The binder covered a mostly helical surface of a DUF1652 domain-containing protein from Pseudomonas. Helices from two separate stretches of the target chain formed a patch of isoleucine, alanine and valine, bordered by polar and charged side chains.

Target sequence: MISLLELRHIIETAFLPTQCVCTIDADNRLMVQLINPVTQVEELTVAGIDPVDLSSSRAIAKFVVEIKEEARLRRDASVRSYRRG

Starting minibinder, 73 residues: SNSFVSKYKNVSGLIVVLLMFLEKGDTEGAKEFYREVVENLSPEKVEEFKEMAEKLDDGPELEEIIAEVEEEN

This is the structural model for those sequences.
Amino acid sequence: MISLLELRHIIETAFLPTQCVCTIDADNRLMVQLINPVTQVEELTVAGIDPVDLSSSRAIAKFVVEIKEEARLRRDASVRSYRRG
Amino acid sequence: SNSFVSKYKNVSGLIVVLLMFLEKGDTEGAKEFYREVVENLSPEKVEEFKEMAEKLDDGPELEEIIAEVEEEN
Repeated sequence: MISLLELRHIIETAFLPTQCVCTIDADNRLMVQLINPVTQVEELTVAGIDPVDLSSSRAIAKFVVEIKEEARLRRDASVRSYRRG
Repeated sequence: SNSFVSKYKNVSGLIVVLLMFLEKGDTEGAKEFYREVVENLSPEKVEEFKEMAEKLDDGPELEEIIAEVEEEN
């Protein structure tokens, strides 16, 4: 069984070059934060992640892909809302 | 020559690449990648990779990929 520390390291590595901070709470659940490299402001936070759901390569990969896509969609929506003409 | 694998100096990065092939269902890509890992890294690093990969709960798919490549040698 992969350790929580090993899983955290894989997740943080998988988001590069986007900075990801993955933390483990008192209930052994994960919180993933993606940091915009230019603004240094959090783009996306997902909390309450049960590591049992991330026990396989396929599950981890799906999680990473889904989070990257969500961050991209939020970034695109923000640009469209604030974009100077 | 094989700078692709050498870009990832730690095992976690190599695992990430493997995960991406498996998520896409690209079993042949995963085999090619593992073949490059075996060819380009020290036996110690290959064992670290295999140990971490074995801790992942992918059922027989990941184990078959490793076994198939190792049977080729």

One side of the site held target Glu6, His9, Ile10, Thr13 and Ala14, with Ile2 and Leu16 in adjoining loops. The other included target Ser57, Arg58, Ile60, Ala61, Lys62, Val64 and Val65. All structures and binding outcomes described here were computed, and none came from an experiment.

The starting design could not be placed on the target with confidence. It served as the first incumbent, the best design so far, on which each variant was built and against which it was judged.

## Variant 1: D57Y

D57Y replaced a binder loop aspartate, whose contacts were uncertain, with tyrosine. Predicted affinity decreased, and the mutation was dropped. The variant had no dependable binding mode either, so contacts could not explain the loss.

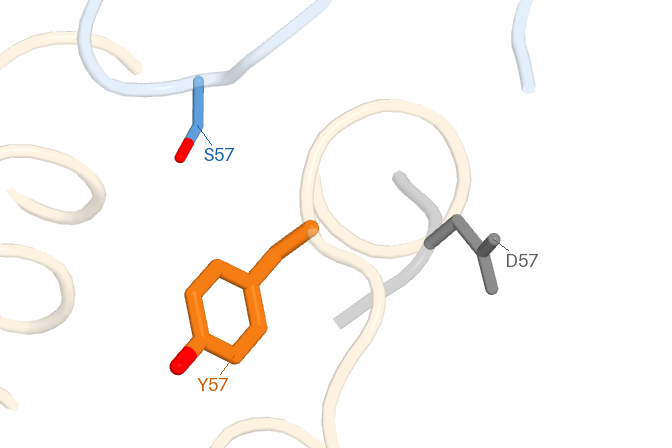
D57Y near target Ser57, with the old binder laid onto the new pose; close-ups show the old side chain in gray, the new one in orange and target residues in blue. Each close-up shows one of several predicted models, with close polar atoms joined by dashes; the text goes by what most predictions agree on, which may be fewer bonds.

## Variant 2: G13N

Gly13, in the binder's first helix, had no established partner when G13N gave it a short amide side chain. Predicted affinity stayed about the same, and glycine was retained. The binder's placement remained unresolved.

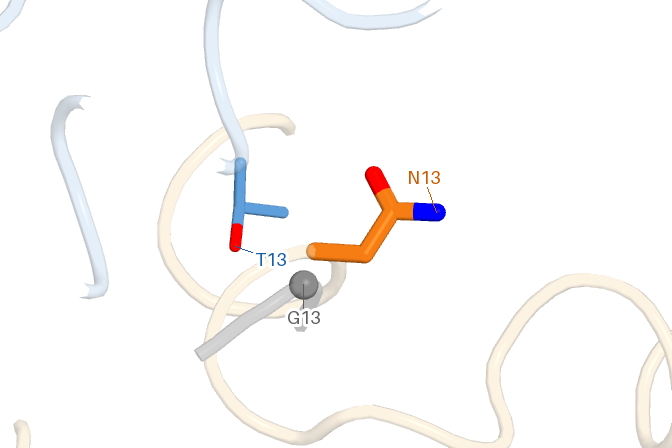
G13N shown with target Thr13.

## Variant 3: E23K

E23K reversed a charge farther along the same helix, where the contacts of Glu23 were likewise unknown. The result was a decrease in predicted affinity, so glutamate stayed. No reliable pose emerged, although a lysine might plausibly have been unwelcome at a site bearing target Arg58 and Lys62.

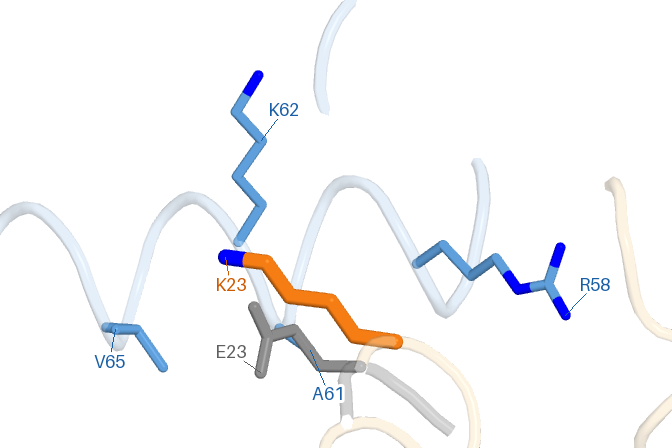
E23K shown with target Arg58, Ala61, Lys62 and Val65.

## Variant 4: G13Q

G13Q put a longer amide in place of binder Gly13, still without assignable contacts. There was no appreciable change in predicted affinity, and the starting design remained the incumbent. Gln13 did rest against target Thr13 in the model, but that contact apparently added little, since neither amide improved on glycine.

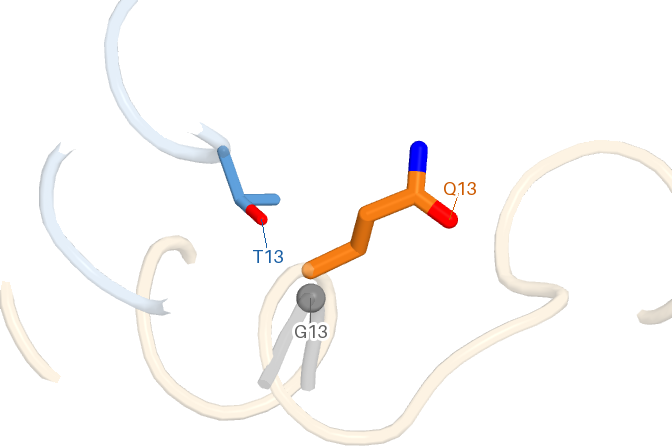
G13Q shown with target Thr13.

## Variant 5: V16W

V16W exchanged a compact valine in the binder's first helix, its partners undefined, for tryptophan. Predicted affinity decreased and valine was kept. The large indole ring may have been hard to accommodate, but the pose was too uncertain to show this.

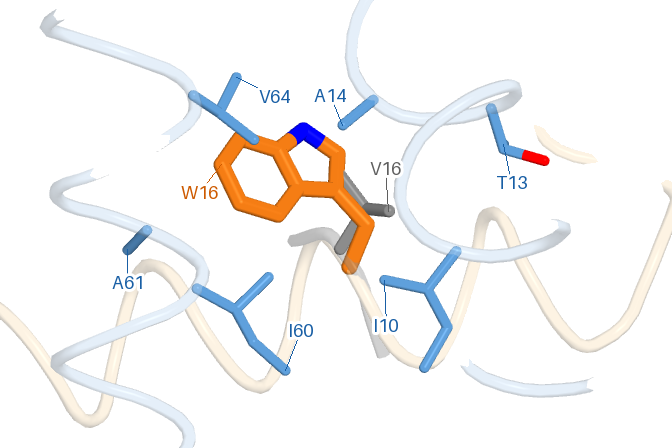
V16W shown with target Ile10, Thr13, Ala14, Ile60, Ala61 and Val64.

## Variant 6: S12K

Ser12, also in the first helix and without known contacts, became lysine in S12K. Predicted affinity increased greatly, and this variant became the incumbent.

The binder now took a defined position, with Lys12 lying against target Ile2 and forming a salt bridge to target Glu6. Lysine carries its positive charge at the end of a long hydrocarbon stem, so it can serve a nonpolar neighbour and an acidic one together. That reach, which serine lacks, probably helped settle the interface.

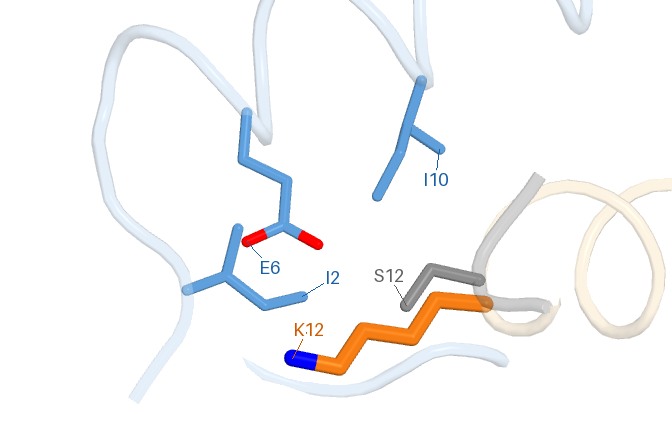
S12K with target Ile2, Glu6 and Ile10, the old binder laid onto the new pose.

## Variant 7: M20W

In the incumbent, Met20 of the first helix nestled among target Ala14, Ala61, Val64 and Val65. M20W substituted tryptophan. A large decrease in predicted affinity followed, and the mutation was discarded.

The complex also lost its well-defined arrangement. Methionine can bend to fit between small aliphatic residues, whereas the broad, rigid indole probably could not enter this patch without displacing the binder helix.

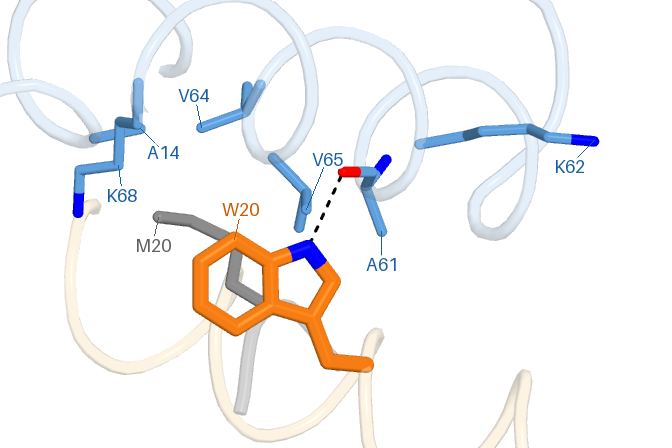
M20W shown with target Ala14, Ala61, Lys62, Val64, Val65 and Lys68.

## Variant 8: I15S

I15S placed a small polar residue at Ile15, a first-helix position that only grazed target Ser57. Predicted affinity decreased sharply, and isoleucine stayed.

The variant could no longer be positioned reliably. So slight a contact did not account for so large a loss. Ile15 may instead have supported the binder's own fold through hydrophobic packing that serine could not supply.

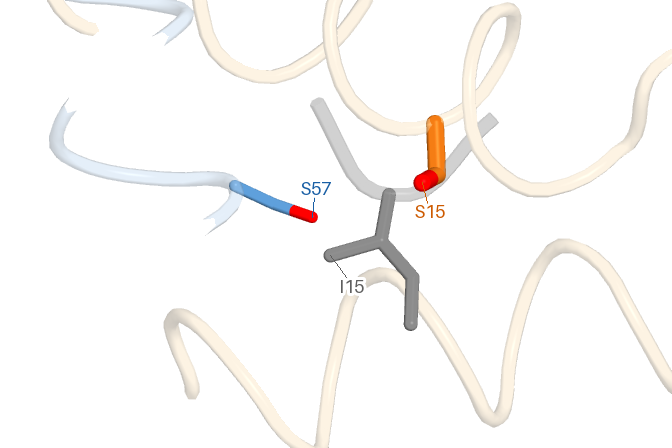
I15S shown with target Ser57.

## Variant 9: K9L

Lys9, in the loop before the binder's first helix, made no persistent contact with the target. K9L replaced it with leucine. Predicted affinity increased, and the mutation was carried forward with S12K.

Leu9 packed against target Thr13, while binder Tyr8 gave up its own contact with that threonine and gained a backbone hydrogen bond to target His9. The salt bridge between binder Lys12 and target Glu6 disappeared. Leucine likely suited the methyl-bearing side of threonine, and the net gain suggested that the salt bridge was dispensable in this arrangement.

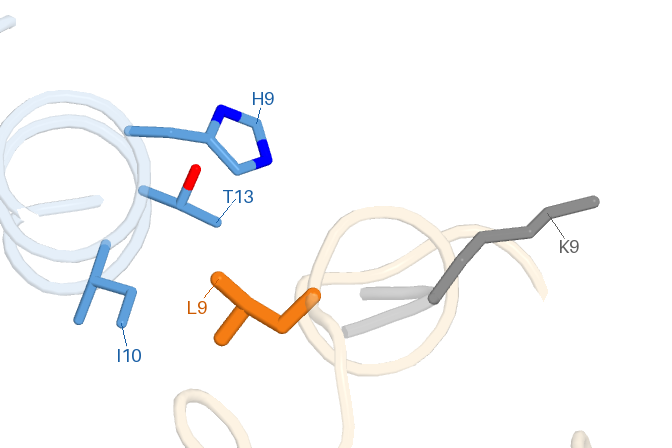
K9L shown with target His9, Ile10 and Thr13.

## Variant 10: I15P

I15P introduced proline at binder Ile15, which still just brushed target Ser57. The decrease in predicted affinity was large, and the incumbent stood. No trustworthy pose remained. Proline lacks the backbone amide hydrogen used in helical bonding, and it may have distorted the helix as well as removing isoleucine's packing.

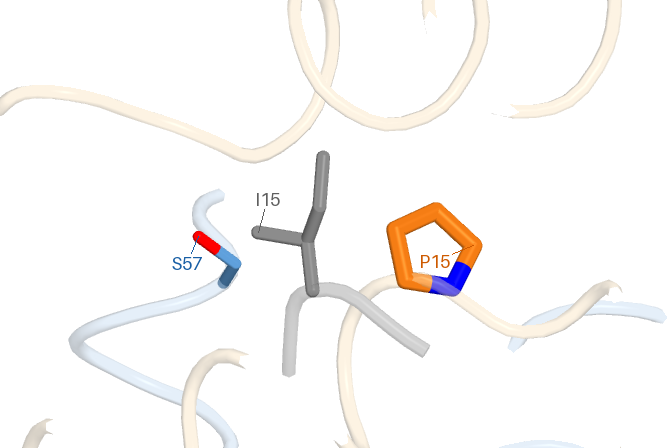
I15P shown with target Ser57.

## Variant 11: I15M

I15M swapped the same isoleucine, with its marginal contact to target Ser57, for an unbranched hydrophobic residue. Predicted affinity decreased, and methionine was not adopted.

Met15 touched target Ser57 just as lightly, but the backbone hydrogen bond from binder Tyr8 to target His9 was lost. Together with the heavier losses for serine and proline, this suggested that position 15 needed a hydrophobic, helix-compatible residue, and that isoleucine's branched shape helped position nearby parts of the binder.

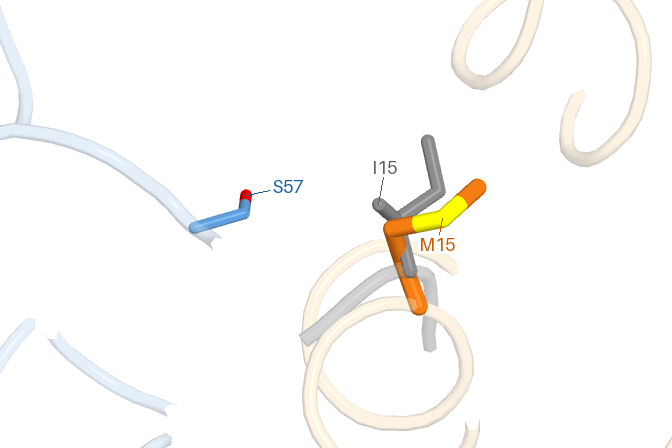
I15M shown with target Ser57.

## Variant 12: L56E

Leu56 lay in a later binder loop and had no lasting partner on the target. L56E converted it to glutamate. This brought a large increase in predicted affinity, and the mutation joined the incumbent.

Glu56 formed a hydrogen bond to target Ser57, and binder Lys12 gained one to the same residue. A serine hydroxyl can both donate and accept, so it could have engaged the carboxylate and the ammonium group at once, tying separate parts of the binder to one spot. Negative charge near target Arg58 may also have helped.

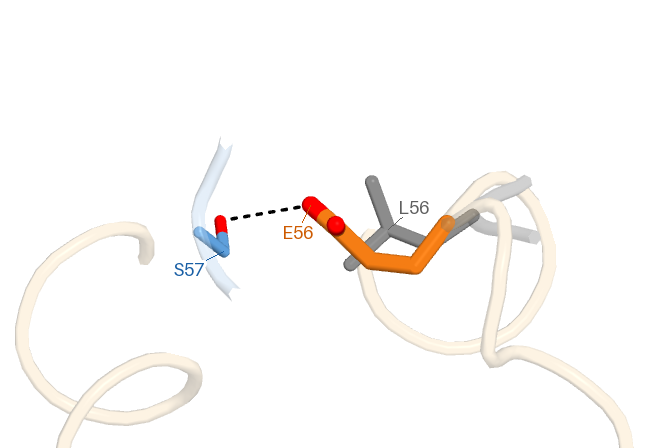
L56E shown with target Ser57.

## Variant 13: E39K

E39K reversed the charge of Glu39, which sat in the binder's second helix with no regular target contact. Predicted affinity was essentially unchanged, and the mutation was left behind. Lys39 found no steady partner either, consistent with a position too far from the interface for its charge to matter much.

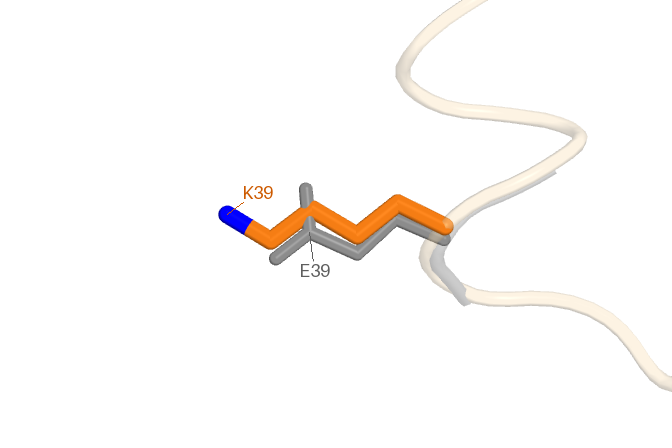
E39K, with no target residue close enough to be drawn.

## Variant 14: K24Q

Lys24 of the binder's first helix leaned on target Val65, and K24Q replaced it with neutral glutamine. Predicted affinity held roughly level, so lysine remained. Gln24 kept the contact with target Val65, which probably depended on the methylene groups common to both side chains and little on charge.

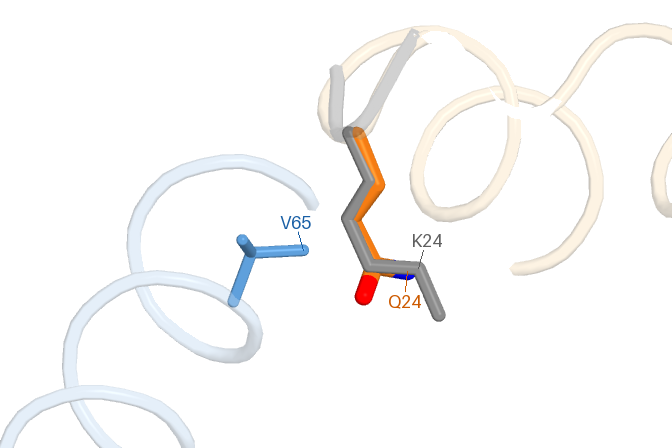
K24Q shown with target Val65.

## Variant 15: L19F

L19F put an aromatic ring at Leu19, a first-helix residue packed against target Ser57 and Arg58. Predicted affinity decreased, and leucine was retained.

Phe19 touched the same residues, and binder Glu56 gained packing against target Ser57 and a hydrogen bond to its backbone. However, binder Val5 lost contact with target Leu16, and binder Glu61 lost its salt bridge to target Arg58. The bulkier ring seemed to shift the binder, costing more elsewhere than it gained locally.

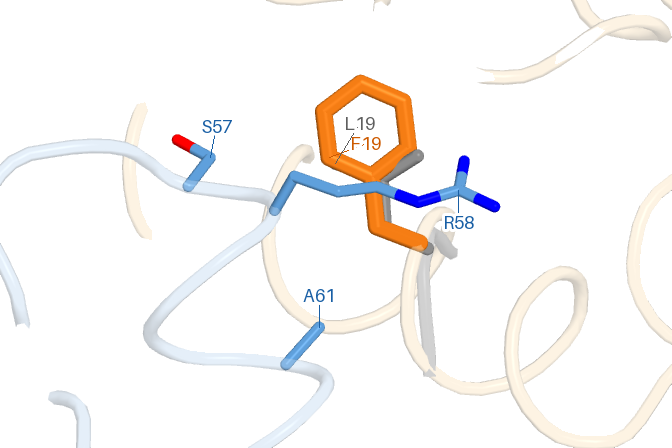
L19F shown with target Ser57, Arg58 and Ala61.

## Variant 16: E56N

Binder Glu56, hydrogen-bonded from its loop to target Ser57, became asparagine in E56N. The exchange decreased predicted affinity, leaving the incumbent in place. Asn56 made only glancing contact with that serine. Although asparagine can form hydrogen bonds, it is shorter and uncharged, and either difference could have caused the loss.

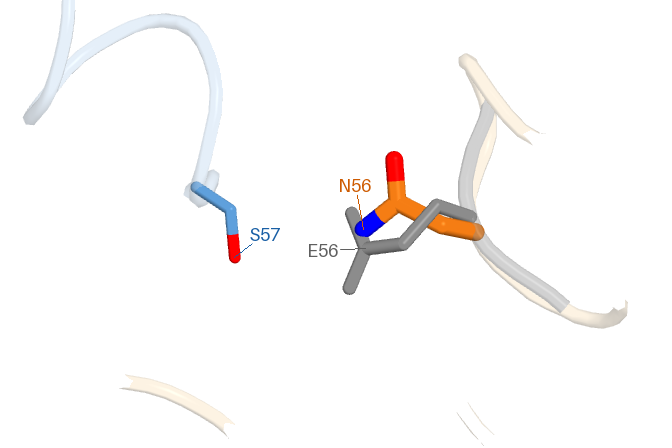
E56N shown with target Ser57.

## The resulting interface

The best design was K9L+S12K+L56E, with a far higher predicted affinity than the start and a confidently modelled interface.

Final sequence: SNSFVSKYLNVKGLIVVLLMFLEKGDTEGAKEFYREVVENLSPEKVEEFKEMAEKEDDGPELEEIIAEVEEEN

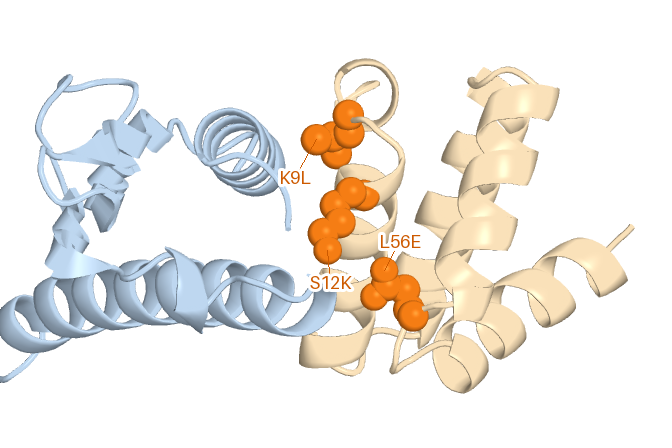
The whole final complex, with the target in pale blue, the binder in pale orange and the side chains that differ from the start as orange spheres.

The predictions favored a binder helix presenting moderately sized aliphatic side chains to the centre of the site. Binder Val16 met target Ile10, Ser57, Ile60 and Ala61; binder Leu19 met target Ser57 and Arg58; and binder Met20 fitted among target Ala14, Ala61, Val64 and Val65. The preceding loop extended this surface, with Val5 on target Leu16, a nonpolar Leu9 on target Thr13, and hydrogen bonds from Tyr8 and Asn10 to target His9 and Glu6, respectively.

At the polar border, the models favored long, charged side chains. Binder Lys12 lay across target Ile2 and Ile10 and, like binder Glu56, hydrogen-bonded to target Ser57. Acidic binder residues Glu23, Asp58 and Glu61 formed salt bridges with target Arg58.

The mutations tried at binder positions 13, 24 and 39 made little difference. The changes to avoid, by these predictions, were aromatic bulk at binder positions 16, 19 and 20, replacement of the acids at 23 and 57 by lysine and tyrosine, a short neutral amide at 56, and substitution of Ile15, which mattered despite scarcely reaching the target.